Client: How does an antibody grip a site where greasy side chains sit right beside charged ones? My target is a DUF982 domain-containing protein from Paracoccaceae, and my binder is an Fv.

Target: MEDQATGLRTIRPVAYQETDNRFRIVSDANGMGKALIEHCDFFDTNYLRAARSCIAFAEGNATPEKVRADFIQALMSAGVFVREG

Starting design: VH: QVQLQQSGPRLVRPSQTLSLTCAISGDSISNSRASWSWIRQSPSRGLEWLGRTYYKGRWYNDYAVSVKSRITVNPDTSRNQFTLQLNSVTPEDTALYYCARIGVESVLSFIKFIAYWGQGTLVTVSS VL: QSALTQPASVSGSPGQSITISCTGTSSNIGGGQFVNWYQQHPDKAPKVLLYEDSKRASGVSSRFSGSKSGNTASLTISGLQAEDQADYHCSSYASSGQLVFGGGTKLTVL

Consultant: It has to cover the nonpolar surface while leaving polar groups a partner or access to water. Initially, H:F110 lies among the target's helical residues G33, L36, A51, C54 and I55, H:Y54 hydrogen-bonds to D41, and L:D53 forms a salt bridge with R52. H: and L: mark the heavy and light chains, target residues have no prefix, and numbering is sequential along each chain. Every structure and effect on binding here is computed, not measured.

Client: Would H:L108Q be expected to raise or lower binding?

Consultant: Neither; it would likely leave binding unchanged. H:L108, in CDR-H3, only grazes N30, and glutamine finds no lasting partner, so little seems to be at stake. The starting design stays.

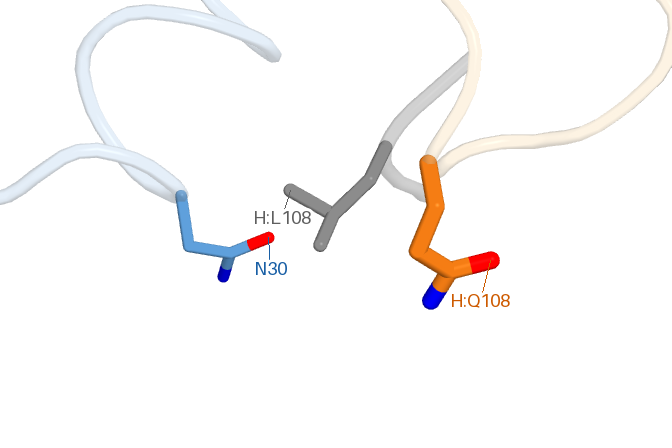
H:L108Q is shown near N30, with the old side chain gray, the new one orange and target residues blue. In every panel, a dashed line is a polar contact in that particular model; a bond that most other predictions lack is treated as absent in the text.

Client: If a mutant with H:F110Y and L:F34Y were built, would it beat the start?

Consultant: Probably not; it is predicted to fall short. Each mutation adds a hydroxyl, one to the CDR-H3 ring in the nonpolar helical patch, the other to a CDR-L1 ring against R52. Burying an unpaired hydroxyl could be costly, but the mutant has no reliable pose, and neither change is isolated.

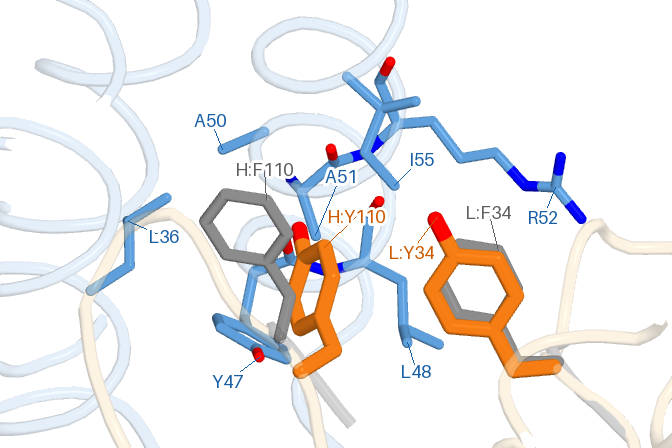
H:F110Y and L:F34Y are laid onto the earlier pose, near L36, Y47, A51, R52 and I55.

Client: Does H:S109T with L:Y93H weaken or strengthen binding?

Consultant: Neither; predicted binding is steady. H:S109 only brushes I37, and L:Y93 in CDR-L3 has no persistent contact at this stage. That may explain the tolerance, though the new side chains cannot be placed with confidence. Neither is kept.

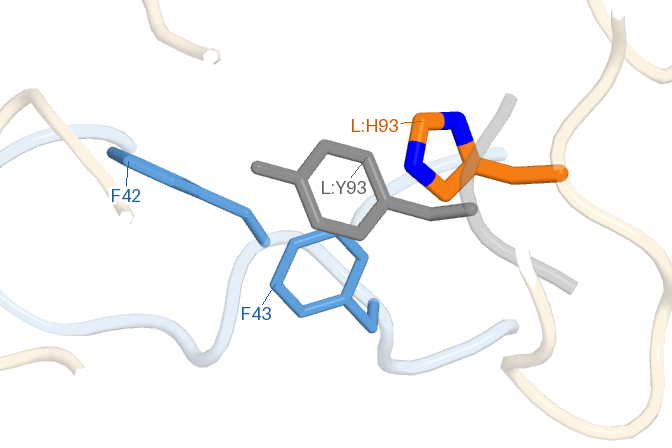
L:Y93H is shown with F42 and F43.

Client: Would H:S35V raise or lower binding?

Consultant: Raise it, the prediction says. The serine in CDR-H1 makes no stable contact, whereas valine rests against F42 and F43 in a target loop, and H:K56 also meets F42. A somewhat larger side chain plausibly fills space beside those rings. This becomes the best design so far.

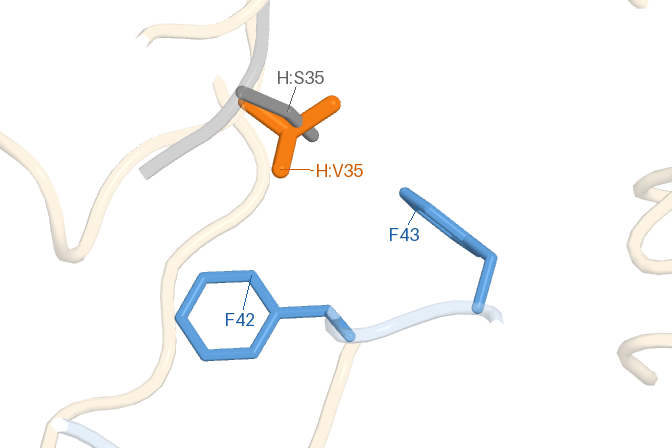
H:S35V is shown with F42 and F43, the old binder laid onto the new pose.

Client: Would adding L:F34K beat that design?

Consultant: Probably not; it is expected to bind less well. The phenylalanine now lies against both R52 and I55, and lysine holds on to neither. Losing a flat ring and bringing a positive charge near an arginine could both contribute.

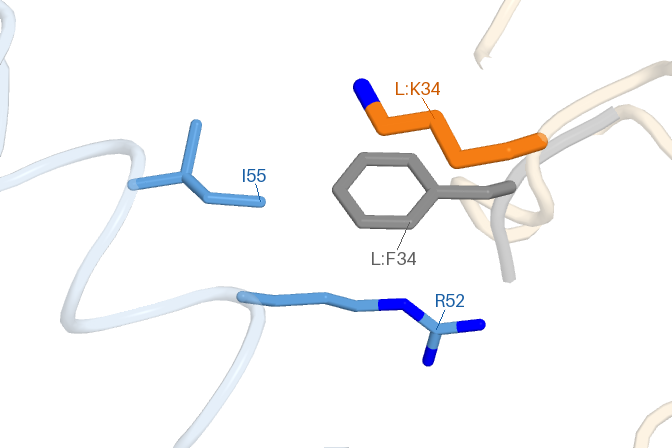
L:F34K is shown with R52 and I55.

Client: Does H:K56R with H:L108V weaken or strengthen binding?

Consultant: It weakens predicted binding greatly. H:K56 in CDR-H2 hydrogen-bonds to the backbone of I37 and C40 and leans on F42, while H:L108 touches A29. Arginine keeps the charge, but its broad tip may not suit that backbone geometry. With an uncertain pose and two mutations, the cause stays open.

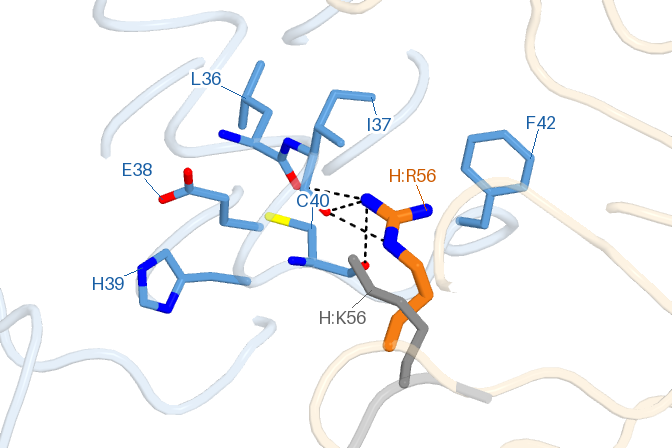
H:K56R is shown with L36 through C40 and F42.

Client: Should I expect H:Y54V to raise or lower binding?

Consultant: Lower it, and by a large predicted margin. This CDR-H2 tyrosine offers its hydroxyl to D41 and its ring to F43. The mutant cannot be positioned reliably, but valine is short and has no hydroxyl, so it presumably does neither job.

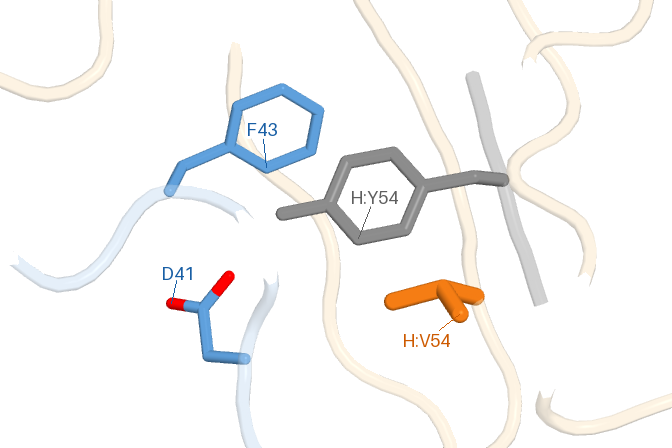
H:Y54V is shown with D41 and F43.

Client: Would a mutant carrying H:S106L and L:F34Y outdo the best design so far?

Consultant: Probably not; it is computed to fall far short. H:S106 skims I37, L:F34 covers R52 and I55, and no trustworthy pose shows what their replacements do. L:F34Y has now appeared in two losing pairs, which casts suspicion on it without isolating it.

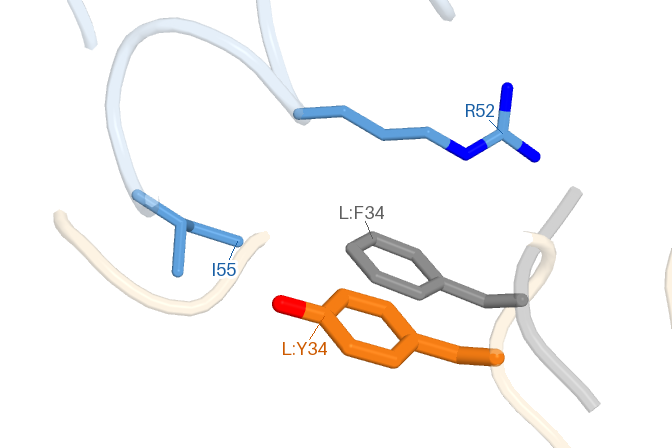
L:F34Y is shown with R52 and I55.

Client: Do H:R33L and H:I102M together weaken or strengthen binding?

Consultant: Neither; modelled binding holds level. H:R33 rests on I37, while leucine only grazes I37 and F42. Neither residue at H:102 engages the target steadily. H:V107 loses K34, and H:K112 loses F42 and F43, so the contacts do not readily explain the tie. The pair is not carried forward.

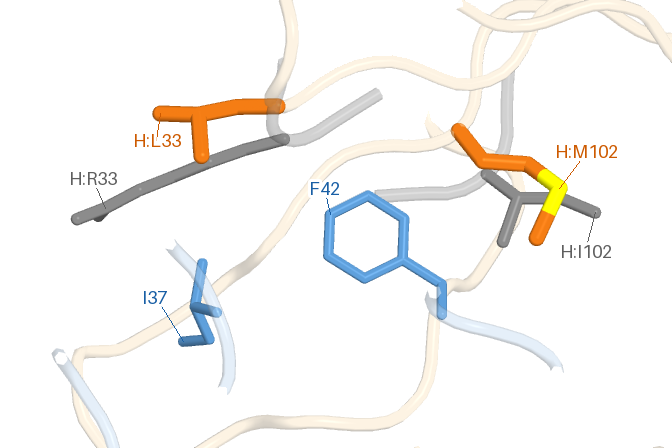
H:R33L and H:I102M are shown with I37 and F42.

Client: Would H:F110L raise or lower binding?

Consultant: It is predicted to raise it. Leucine keeps G33, I37, A51 and I55, gives up C54, and makes a backbone hydrogen bond to Y47. Elsewhere H:K112 gains F42, while H:V104 loses I37 and F42 and H:V107 loses N30. The smaller nonpolar side chain may let CDR-H3 settle more comfortably against the helices. It joins H:S35V in the best design so far.

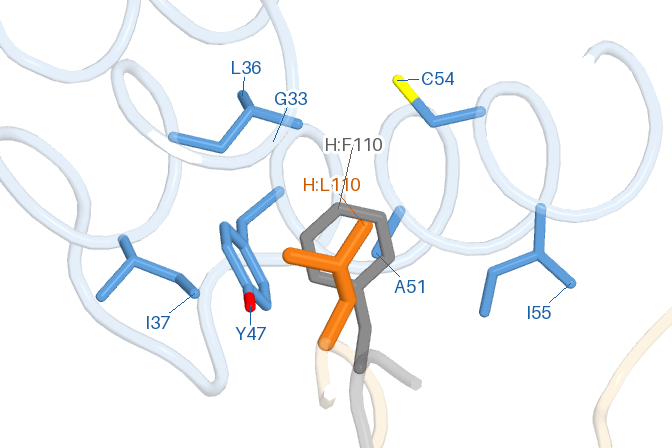
H:F110L is shown with G33, I37, Y47, A51, C54 and I55.

Client: Assuming H:K56D were built on that, would it come out ahead?

Consultant: Probably not; predicted binding is far weaker. Lysine donates hydrogen bonds to the backbone of I37 and C40 and touches F42. Aspartate is shorter, negative and unable to donate to carbonyl oxygens, and nearby E38 and D41 may repel it. That is inference, since the mutant's pose is unresolved.

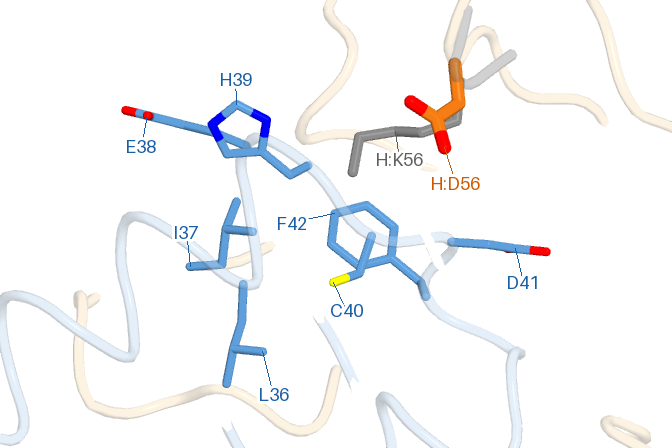
H:K56D is shown with the stretch from L36 to F42.

Client: Does H:L110M with L:A94I weaken or strengthen binding?

Consultant: It weakens it in the prediction. Methionine retains only A51 of leucine's partners, and isoleucine loses the alanine's faint touch on L48. H:V35 also slips off F43, and packing on D41 thins. New contacts from H:V107 to I37 and L:G32 to R52 apparently fail to compensate, though either mutation could be responsible.

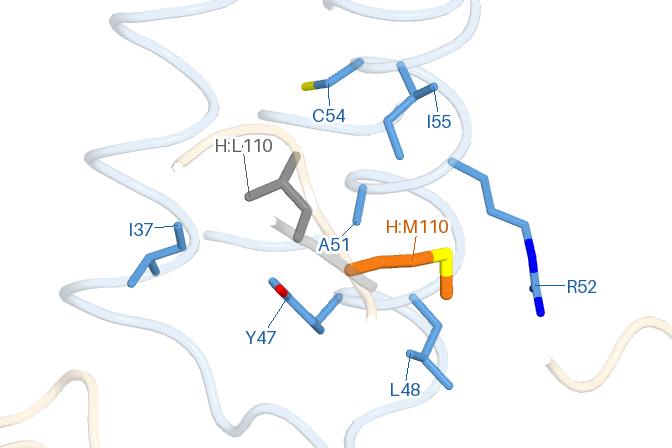
H:L110M is shown with I37, Y47, A51, C54 and I55.

Client: Would H:Y54R be expected to raise or lower binding?

Consultant: Lower it, most likely. Arginine replaces the hydrogen bond to D41 with a salt bridge and still touches F43, while L:S95 loses a backbone hydrogen bond to T45. Pairing charges need not bring a gain: perhaps this pair does not repay the cost of shedding water and fixing a flexible side chain.

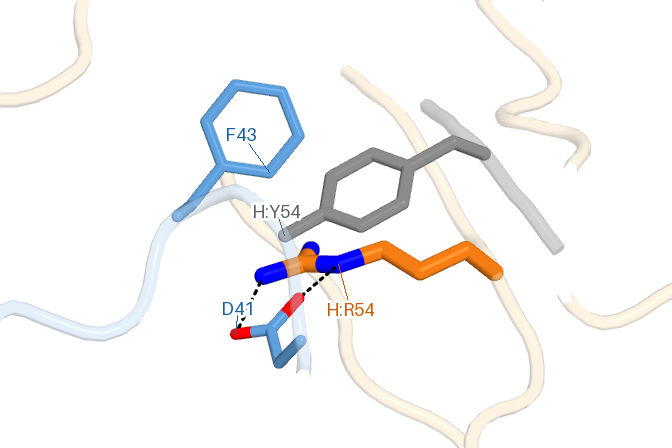
H:Y54R is shown with D41 and F43.

Client: Would H:R52Y with H:K112P beat the best design so far?

Consultant: Most likely yes, by a wide predicted margin. Tyrosine at H:52 keeps the arginine's contact with F43 and takes over the D41 hydrogen bond from H:Y54. Proline stays against F42, as lysine does, and may stiffen CDR-H3. F43 trades H:V35 and H:Y54 for framework H:W49, and H:K56 gains E38 and H39. The credit belongs to the pair, and both are kept.

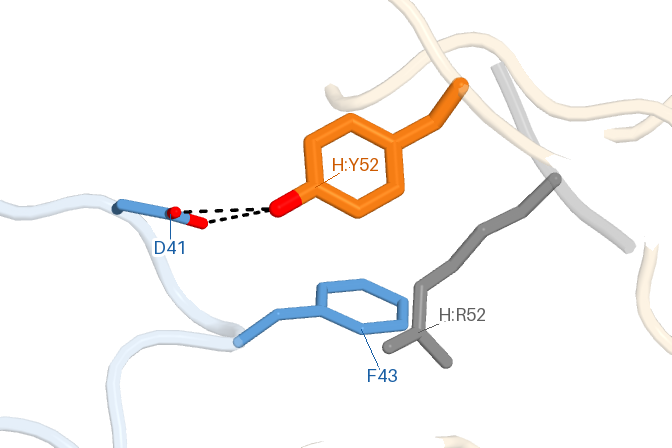
H:R52Y is shown with D41 and F43.

Client: Do H:Y54W and H:S106I weaken or strengthen binding?

Consultant: Together they weaken predicted binding. Tryptophan adds C40 to the tyrosine's contact with D41, and isoleucine sits on I37, which serine only brushes. However, H:K56 exchanges its hydrogen bonds to the I37 and C40 backbone for bonding to that of E38. The added bulk may dislodge the lysine from a more favorable position.

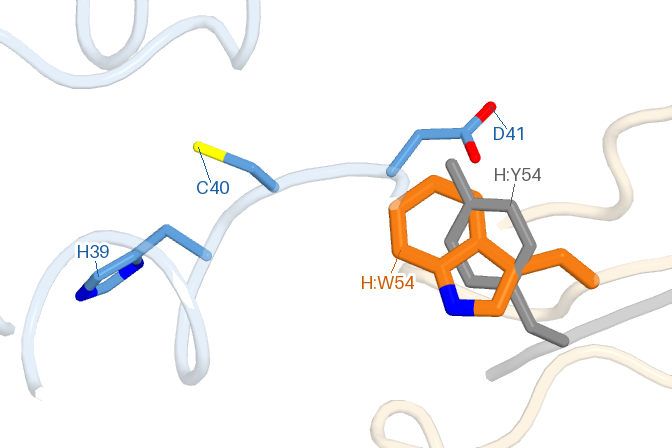
H:Y54W is shown with H39, C40 and D41.

Client: Would H:S32Y with H:V35L raise or lower binding?

Consultant: Neither; it is expected to stay about the same. The serine hardly reaches I37, whereas tyrosine lies against E38, and leucine adds F43 to valine's contact with F42. Meanwhile H:D62 comes near the like-charged D41, and H:K56 loses packing on C40. Gains and costs may cancel, and neither mutation is kept.

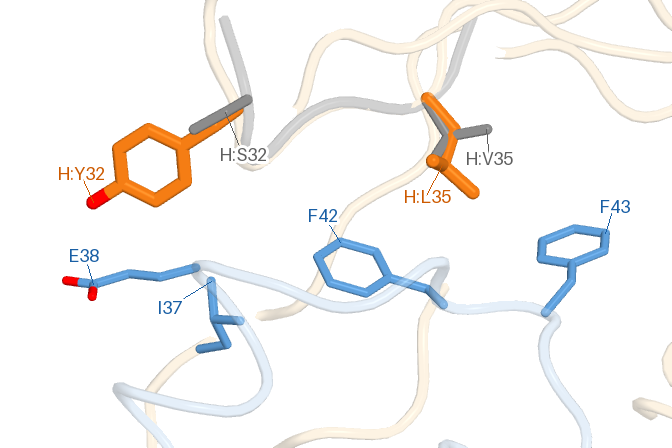
H:V35L and H:S32Y are shown with I37, E38, F42 and F43.

Client: If H:V35D and H:Y52N were combined, would that mutant win?

Consultant: Probably not; the prediction has them even. Aspartate touches F43 in place of valine's F42. Asparagine loses the bond to D41 and scarcely meets F43, but H:Y54 resumes bonding to D41, and H:D62 reaches F43, albeit close to D41's charge. Neighbors may be compensating, although the contacts only partly explain such tolerance. The pair is left out.

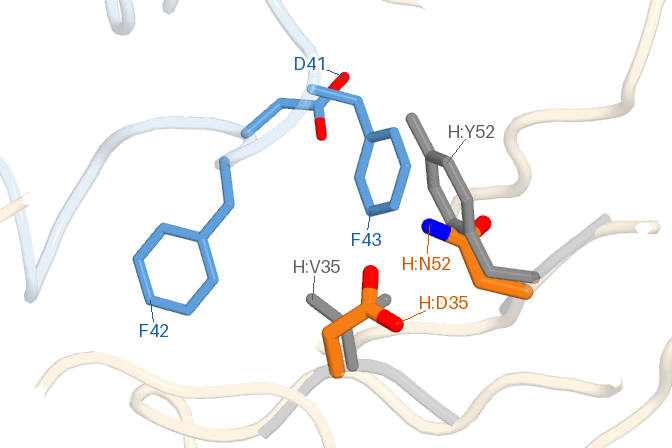
H:V35D and H:Y52N are shown with D41, F42 and F43.

Client: Which design is best overall?

Consultant: The one with H:S35V, H:R52Y, H:F110L and H:K112P. It is predicted to bind far better than the start, with a confidently modelled interface.

Final design: VH: QVQLQQSGPRLVRPSQTLSLTCAISGDSISNSRAVWSWIRQSPSRGLEWLGYTYYKGRWYNDYAVSVKSRITVNPDTSRNQFTLQLNSVTPEDTALYYCARIGVESVLSLIPFIAYWGQGTLVTVSS VL: QSALTQPASVSGSPGQSITISCTGTSSNIGGGQFVNWYQQHPDKAPKVLLYEDSKRASGVSSRFSGSKSGNTASLTISGLQAEDQADYHCSSYASSGQLVFGGGTKLTVL

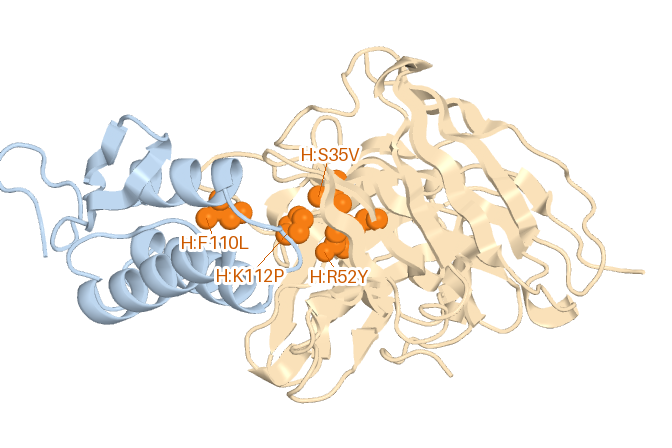
The final complex is shown with the target pale blue, the binder pale orange and the side chains that differ from the start as orange spheres.

Client: So what does this target want from a binder?

Consultant: The predictions favor nonpolar cover for the helices, with leucine preferred to phenylalanine at H:110, supported by H:V104, H:V107 and H:I111, and with L:F34 against R52 and I55. At the target's loop, they favor lysine at H:56 to bond with the backbone, tyrosine at H:54 beside D41, and H:Y52 paired with H:P112 around D41, F42 and F43. Valine beats serine at H:35, though leucine and aspartate are tolerated in double mutants.

They argue against aspartate at H:56, valine or arginine at H:54, and lysine at L:34. Tyrosine at L:34 is suspect too, but only from paired mutations. Extra contacts or a new salt bridge do not by themselves promise better predicted binding, especially when existing hydrogen bonds are lost.